# A nanobody interface with a DUF1653 domain

The starting design is a nanobody that sits across a helix, a set of strands and several loops of a DUF1653 domain-containing protein from Betaproteobacteria. All structures and binding effects described here are predicted by computation, and none has been measured.

Target sequence: MRYKDGIDLNPQARAGAIPPGPRHLQRPSMTESEALAIASHRHYKGGLYLYLGTARHSETEESMVVYEHLWPHERGLWVRPADMFFGQLPDGAPRFAPLRPAE

Starting nanobody: QVQLVESGGGLVQAGGSLRLSCAASGSIEDFHVTGWYRQAPGKQRELVAAINRDGTLKYADSVKGRFTLSRDNAKNTVYLQMNSLKPEDTAVYYCNVLGLLEYWGQGTQVTVSS

Predicted structure:
Amino acid sequence: MRYKDGIDLNPQARAGAIPPGPRHLQRPSMTESEALAIASHRHYKGGLYLYLGTARHSETEESMVVYEHLWPHERGLWVRPADMFFGQLPDGAPRFAPLRPAE
Amino acid sequence: QVQLVESGGGLVQAGGSLRLSCAASGSIEDFHVTGWYRQAPGKQRELVAAINRDGTLKYADSVKGRFTLSRDNAKNTVYLQMNSLKPEDTAVYYCNVLGLLEYWGQGTQVTVSS
């Protein structure tokens, strides 16, 4: 069952249709080894991600994390509330485990 | 808009050395990952070396001990020092920066003759 990770920055990709757009938004795929070399976090389901920073939601002022899904499958940019990105699952495990010391 | 200009490729005999440079038109400190990929004819592009913003370095197993990636933030330039070159290192080498946006250079040919 696919876990929902937050705001989908490219929702048409999930429906199987991609609207015309700048090619710099479609990034070449990676192997797990390549993604692991550059990832900042591993999601508890095993996926590899790159933390890119925070932004404030313009309506709610909630702190949001911007991050990239690197592997598996297609790469893409995502947004999620900061308390969910940095938070723990009910069993105490981190939702996104850091792969390097925090900067 | 960031532009990446590679230089330093060429023809070299096996056992020789080359130094690749990638000059960026903007600040590379704003990117989370900077590095080099290569692609030989008929093969998939592969990561050669990367440096994260915090300075952490990663290398492909095939180049560890022979290649060294370095970064000069003041010059917005990254370098790939390639020593003990082998014919299997023959490829087009691409500079890459990755953050909210991803940019690629045009590539520079490295050819290693036996």

Residues are numbered sequentially along each chain, without an antibody numbering scheme. The binder's H32, V33, L98 and L100 cover a hydrophobic surface formed by the target's I38, L50 and L52. Along the target's helix, framework residue L47 meets E34 and CDR2 residue K58 meets A37. The binder's N52 and T56 lie against target R100, while its E102 forms a salt bridge with target R75. Each step modifies the current lead, the best design up to that point, and is judged against it.

## CDR3 and the target's L52

Step 1 changes L to A at position 100 of the binder. This CDR3 leucine rests on target L52 and hydrogen bonds through its backbone to target R27. The modelled interaction gets weaker, and the variant has no reliable pose. Alanine is probably too small to cover the hydrophobic surface beneath it.

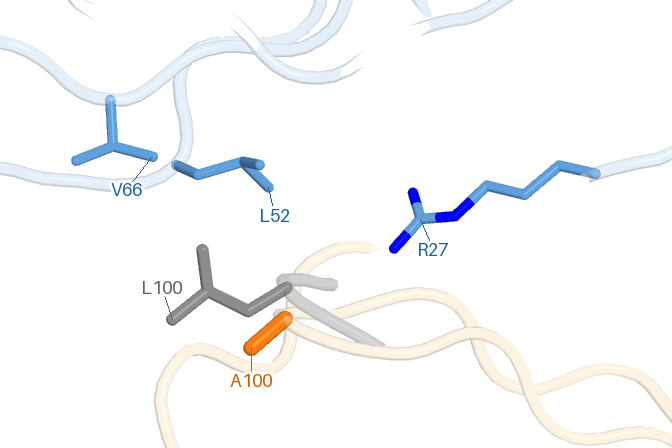
L to A at position 100, overlaid on the earlier pose near target R27, L52 and V66, with the old side chain gray, the new one orange and target residues blue. These views use one predicted model apiece and draw its polar contacts as dashes; the description keeps to bonds found in a majority of the models.

Step 2 replaces the same leucine, L to I at position 100. Again the modelled interaction weakens and the placement is uncertain. Isoleucine is equally large but branches closer to the backbone, which may fit less well in this particular design. The starting design remains the current lead.

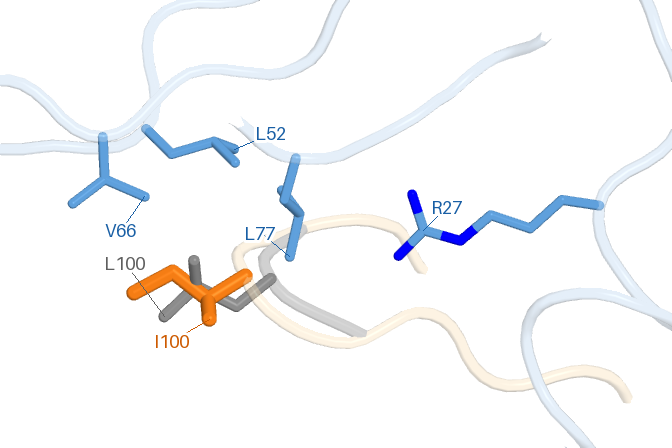
L to I at position 100, with target R27, L52, V66 and L77.

## CDR2 beside the helix and R100

Step 3 changes D to G at position 54, where the aspartate only grazes target R100. The result is a weaker modelled interaction with no dependable pose. So marginal a contact does not explain the loss.

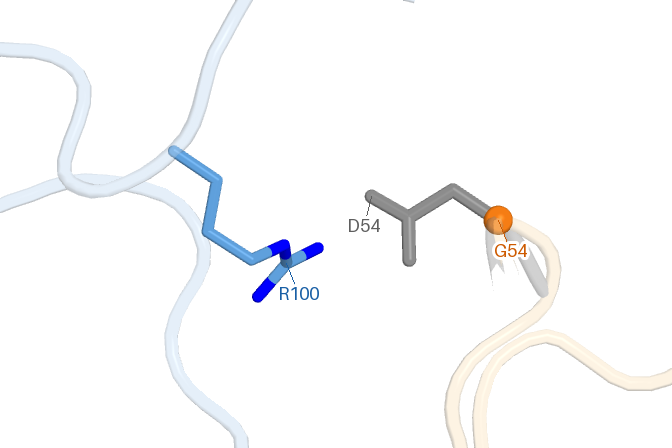
D to G at position 54, laid onto the earlier pose beside target R100.

Step 4 changes K to N at position 58, whose lysine lies against A37 in the target's helix. The modelled interaction gets much stronger, and this variant becomes the current lead. Asparagine keeps the packing and adds a hydrogen bond to the backbone of A37. Its short amide probably reaches a backbone group that the long, flexible lysine does not engage.

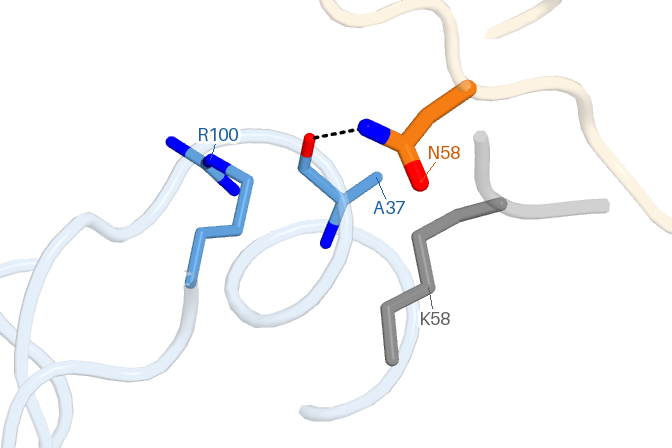
K to N at position 58, with target A37 and R100.

Step 5 repeats D to G at position 54, now with N58 present and the aspartate still just brushing target R100. This time the modelled interaction is essentially unchanged, and the current lead stays. Glycine faintly touches target E103, while binder T56 loses its packing on R100. The cost of this replacement appears to depend on the surrounding design.

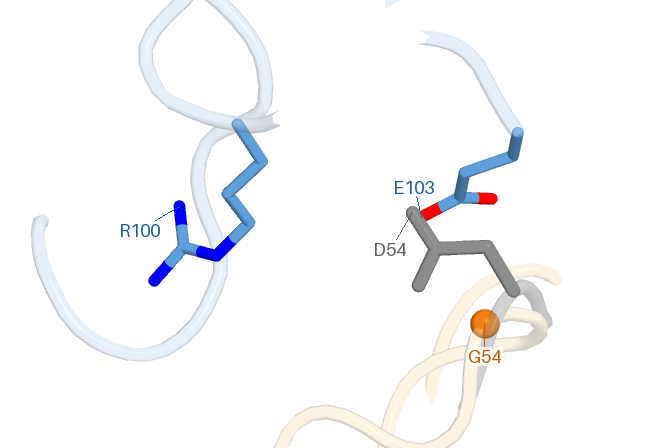
D to G at position 54, with target R100 and E103.

## CDR3 near R27 and R75

In step 6 the replacement is E to H at position 102. The glutamate lies against target R27 and forms a salt bridge with target R75. The modelled interaction becomes far weaker, and no pose can be trusted. A mostly neutral histidine would be a poor substitute for a negative charge beside these arginines.

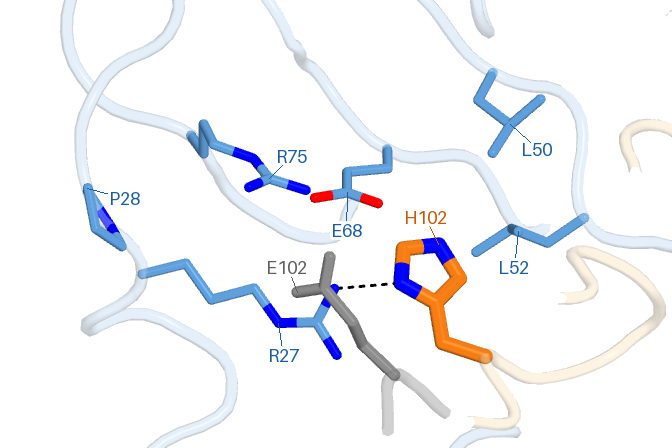
E to H at position 102, with target R27, E68 and R75 among the residues drawn.

Step 7 changes L to V at position 101, a residue that scarcely reaches target R27. The modelled interaction holds about level, and the variant is not kept. Valine makes no consistent target contact, although binder D54 now touches target E103. The leucine seems to contribute little.

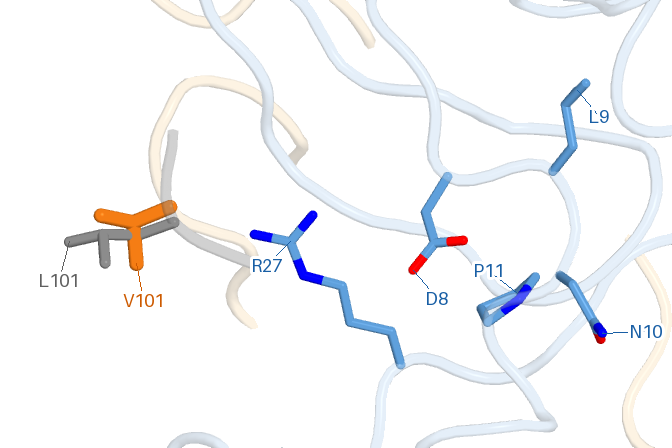
L to V at position 101, with target D8, L9, N10, P11 and R27.

## The CDR loops around I38 and L50

Step 8 combines N to Y at position 52, N to D at position 58 and L to D at position 98. Binder N52 lightly touches target A37, I38 and R100, N58 bonds to the A37 backbone, and L98 rests on target L50. Together the replacements weaken the modelled interaction greatly and leave the pose unresolved. Placing a charge against L50 is a plausible cause, as is losing the hydrogen bond donor at 58, but the effects cannot be separated.

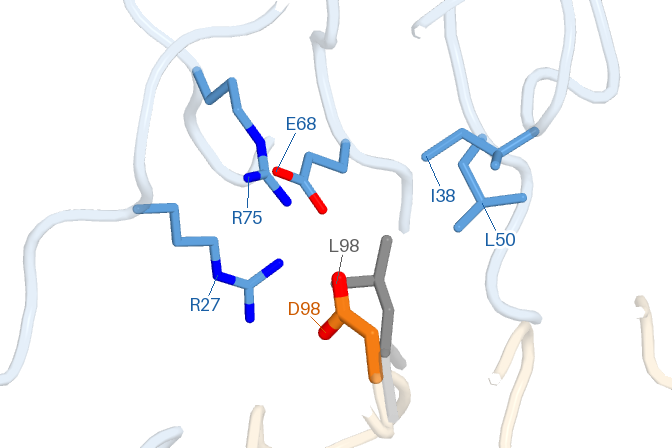
L to D at position 98, superimposed on the earlier pose near target I38, L50 and E68.

Step 9 changes G to I at position 99, where the glycine backbone hydrogen bonds to target R27. A much weaker modelled interaction follows, without a credible pose. The loop may lack room for a large side chain here, or may need a backbone shape that glycine adopts most easily.

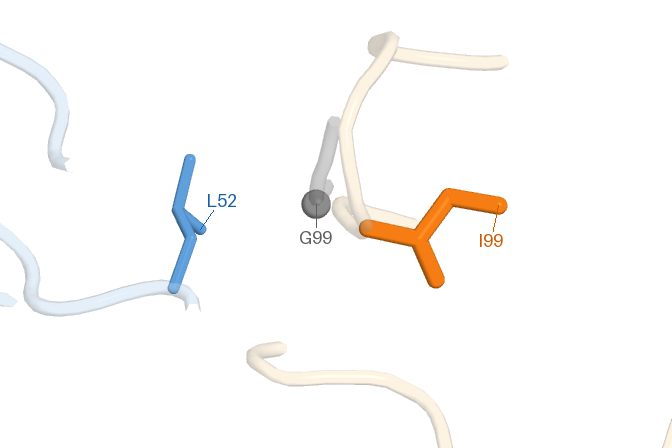
G to I at position 99, beside target L52.

Step 10 makes three CDR2 replacements: N to R at position 52, T to A at position 56 and N to F at position 58. Beforehand, N52 skims target A37, I38 and R100, T56 lies against R100, and N58 bonds to the A37 backbone. The modelled interaction hardly moves, so the current lead is retained. Binder R52 packs against target R100 despite their like charges, A56 has no lasting contact, and F58 touches A37 without the hydrogen bond. New packing may offset the losses, though no single replacement is isolated.

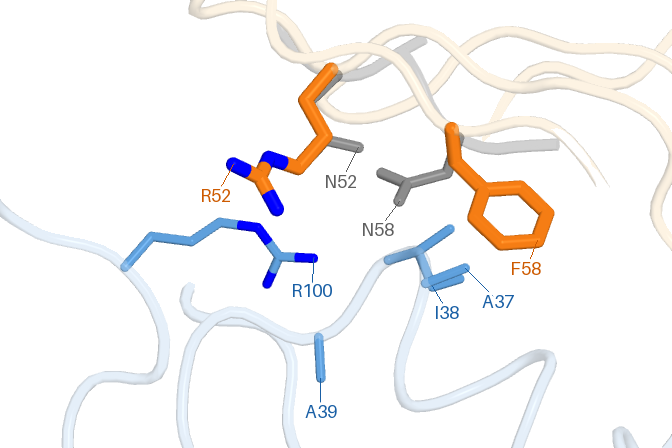
N to R at position 52 and N to F at position 58, with target A37, I38, A39 and R100.

Step 11 joins I to L at position 28, L to I at position 57 and L to I at position 100. The first two residues have no regular target contact, while L100 rests on target L52 and bonds through its backbone to R27. The modelled interaction strengthens, and all three replacements pass into the current lead.

Positions 28 and 57 still make no consistent contact, and I100 keeps the leucine's partners. Elsewhere, binder N52 now packs against target R100 and D54 forms a salt bridge with it, suggesting a small adjustment of CDR2. The gain belongs to the combination, particularly since I100 alone was unfavorable in the starting design.

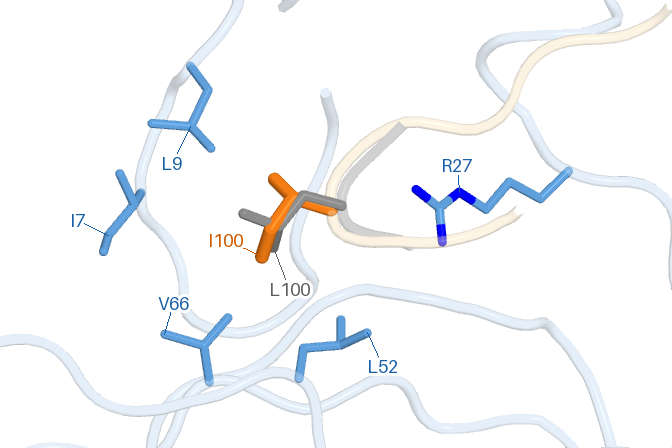
L to I at position 100, with target I7, L9, R27, L52 and V66.

Step 12 changes V to Y at position 33, G to W at position 99 and E to Q at position 102. V33 covers target I38 and L50, the G99 backbone bonds to target R27, and E102 pairs with target R75. The modelled interaction is far weaker, and the binder cannot be placed with confidence. Crowding by the aromatic rings and loss of the charge could each contribute. The result agrees with steps 6 and 9 but says little about position 33 alone.

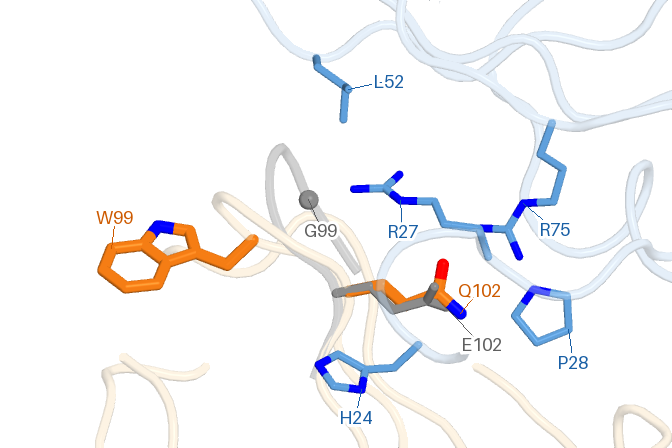
E to Q at position 102 and G to W at position 99, laid onto the earlier pose near target R27, L52 and R75.

Step 13 shortens the side chain resting on target L50, changing L to V at position 98. This weakens the modelled interaction sharply. Valine only just reaches target L50 and E68, and new packing between binder E102 and target R27 does not compensate. The site appears to need leucine's reach as well as its hydrophobicity.

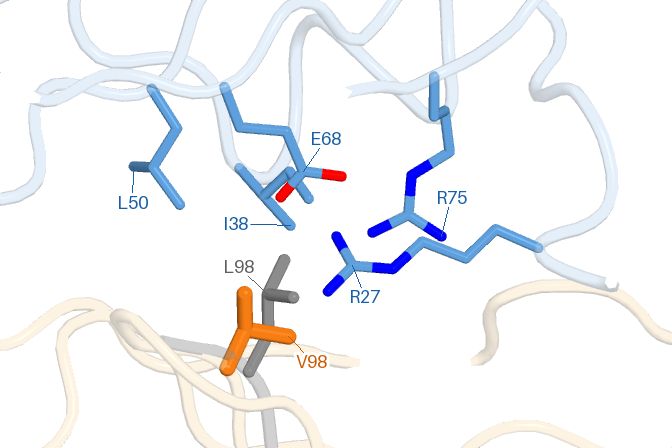
L to V at position 98, with target R27, I38, L50, E68 and R75.

## The helix at A37 and the strand at L52

Step 14 changes N to T at position 58, where the amide hydrogen bonds to the backbone of target A37. The modelled interaction gets weaker. Threonine still touches A37 but makes no hydrogen bond, probably because its hydroxyl sits too close to the binder's own backbone to reach.

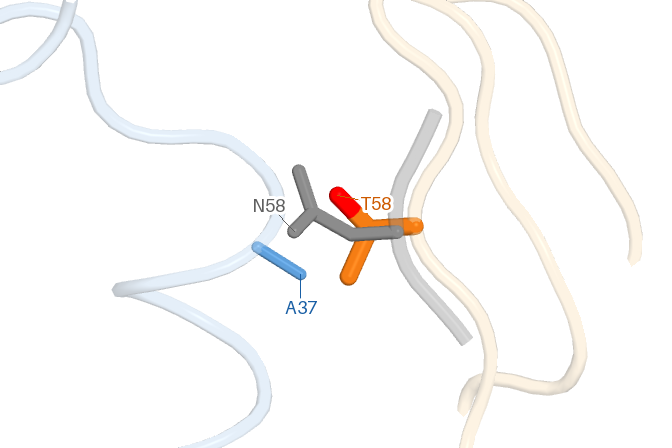
N to T at position 58, beside target A37.

Step 15 changes H to L at position 32 in CDR1. The histidine both lies against target L52 and hydrogen bonds to its backbone. The modelled interaction falls off steeply, with no trustworthy pose. Leucine retains much of the bulk but cannot form that bond, a combination that may suit the strand's polar backbone poorly.

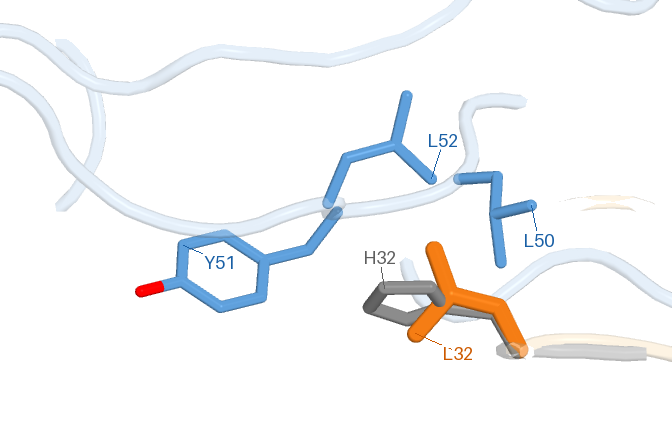
H to L at position 32, overlaid on the earlier pose with target L50, Y51 and L52.

Step 16 replaces the same histidine, with its packing and hydrogen bond at target L52, by changing H to A at position 32. Here the modelled interaction gets stronger, giving a new current lead. Alanine packs against target L50, while binder N52 loses its packing on target R100. The histidine's bond is evidently dispensable, and a small side chain may let CDR1 settle against the strand in a way that leucine does not.

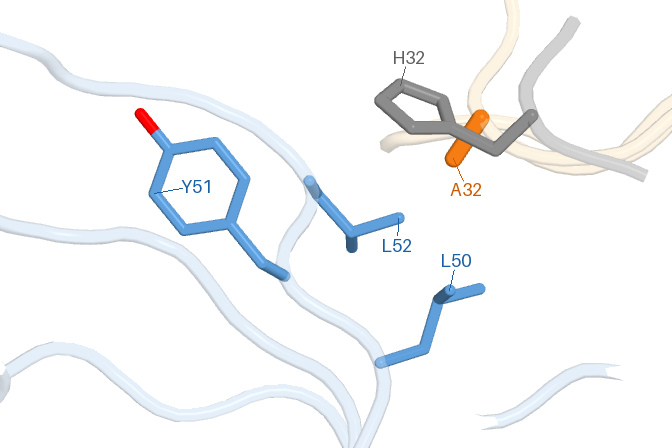
H to A at position 32, with target L50, Y51 and L52.

Step 17 restores the original lysine, N to K at position 58, in place of the amide bonded to target A37. The modelled interaction is much weaker. Lysine touches A37 without bonding to its backbone. This mirrors step 4 and supports the value of that hydrogen bond in a second background.

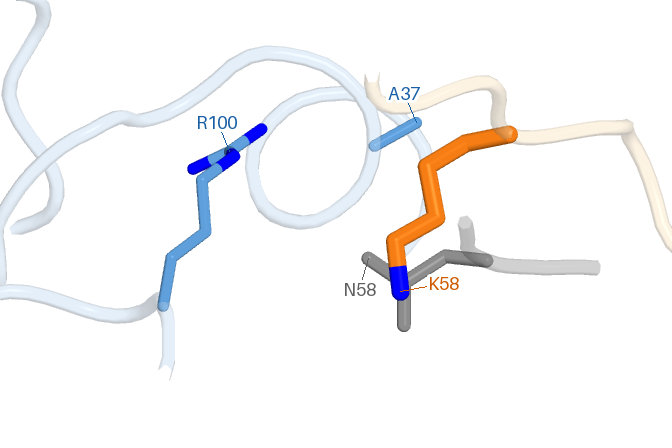
N to K at position 58, with target A37 and R100.

Step 18 revisits G to I at position 99, where the glycine now only brushes target L52. The modelled interaction again weakens greatly and the pose is uncertain. Since the bond from G99 to target R27 is already absent, limited space or backbone shape is the likelier explanation.

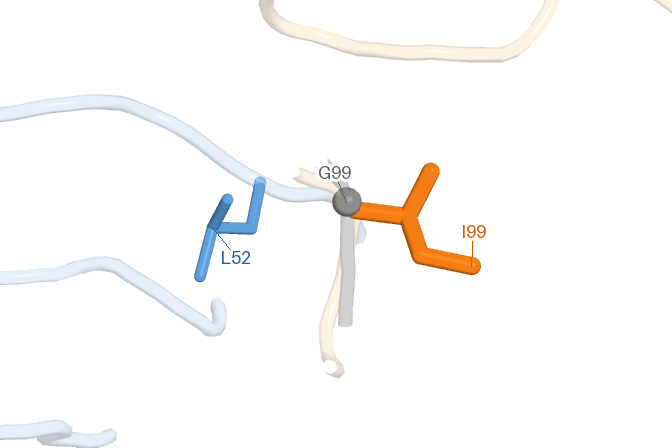
G to I at position 99, with target L52.

Step 19 combines A to I at position 32, R to F at position 53 and D to Y at position 54. A32 rests on target L50, R53 grazes target L52, and D54 forms a salt bridge with target R100. The modelled interaction gets weaker, and the variant is set aside.

The new side chains nevertheless touch more of the target. I32 meets L50 and L52, F53 meets S40 and Y51, and Y54 lies against S40, L99, R100 and P101, bonding to the backbones of S40 and L99. However, the salt bridge disappears, binder N52 trades its hydrogen bond to target I38 for packing, and binder T56 and I100 lose their packing on target R100 and V66, respectively. The added bulk may displace useful contacts, though no one replacement can be blamed.

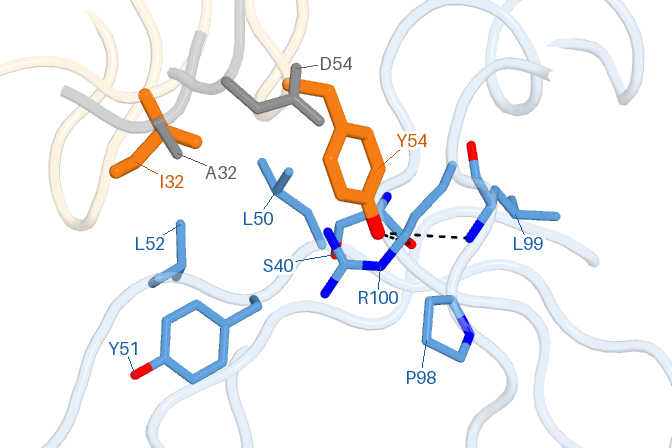
D to Y at position 54 and A to I at position 32, with target S40, L50, L52 and R100 among the residues drawn.

## The interface as a whole

The best design overall comes from step 16 and carries L28, A32, I57, N58 and I100. Its modelled interaction is much stronger than that of the starting design, although the predicted interface is only moderately certain.

Final nanobody: QVQLVESGGGLVQAGGSLRLSCAASGSLEDFAVTGWYRQAPGKQRELVAAINRDGTINYADSVKGRFTLSRDNAKNTVYLQMNSLKPEDTAVYYCNVLGILEYWGQGTQVTVSS

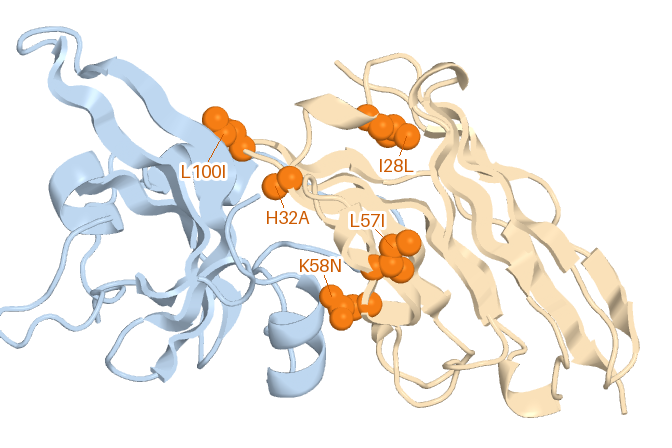
The final complex, with the target pale blue, the binder pale orange and side chains that differ from the start as orange spheres.

The predictions favor a closely fitted hydrophobic cover for the target's I38, L50, L52 and V66. The binder supplies this with a small alanine at 32, valine at 33, a full-length leucine at 98 and a large aliphatic residue at 100, where the choice between leucine and isoleucine depends on context. Position 99 does best as glycine.

Around this patch, the predictions favor specific polar partners: asparagine at 58 for the backbone of target A37, and glutamate at 102 for target R75 or, in the final design, R27. Binder D54 and T56 engage target R100, N52 bonds to the backbone of target I38, and L47 holds target E34, though the individual value of these contacts is less well established. They disfavor bulk at 99, large aliphatic residues at 32, shorter side chains at 98 or 100, lysine or threonine at 58, and loss of the negative charge at 102.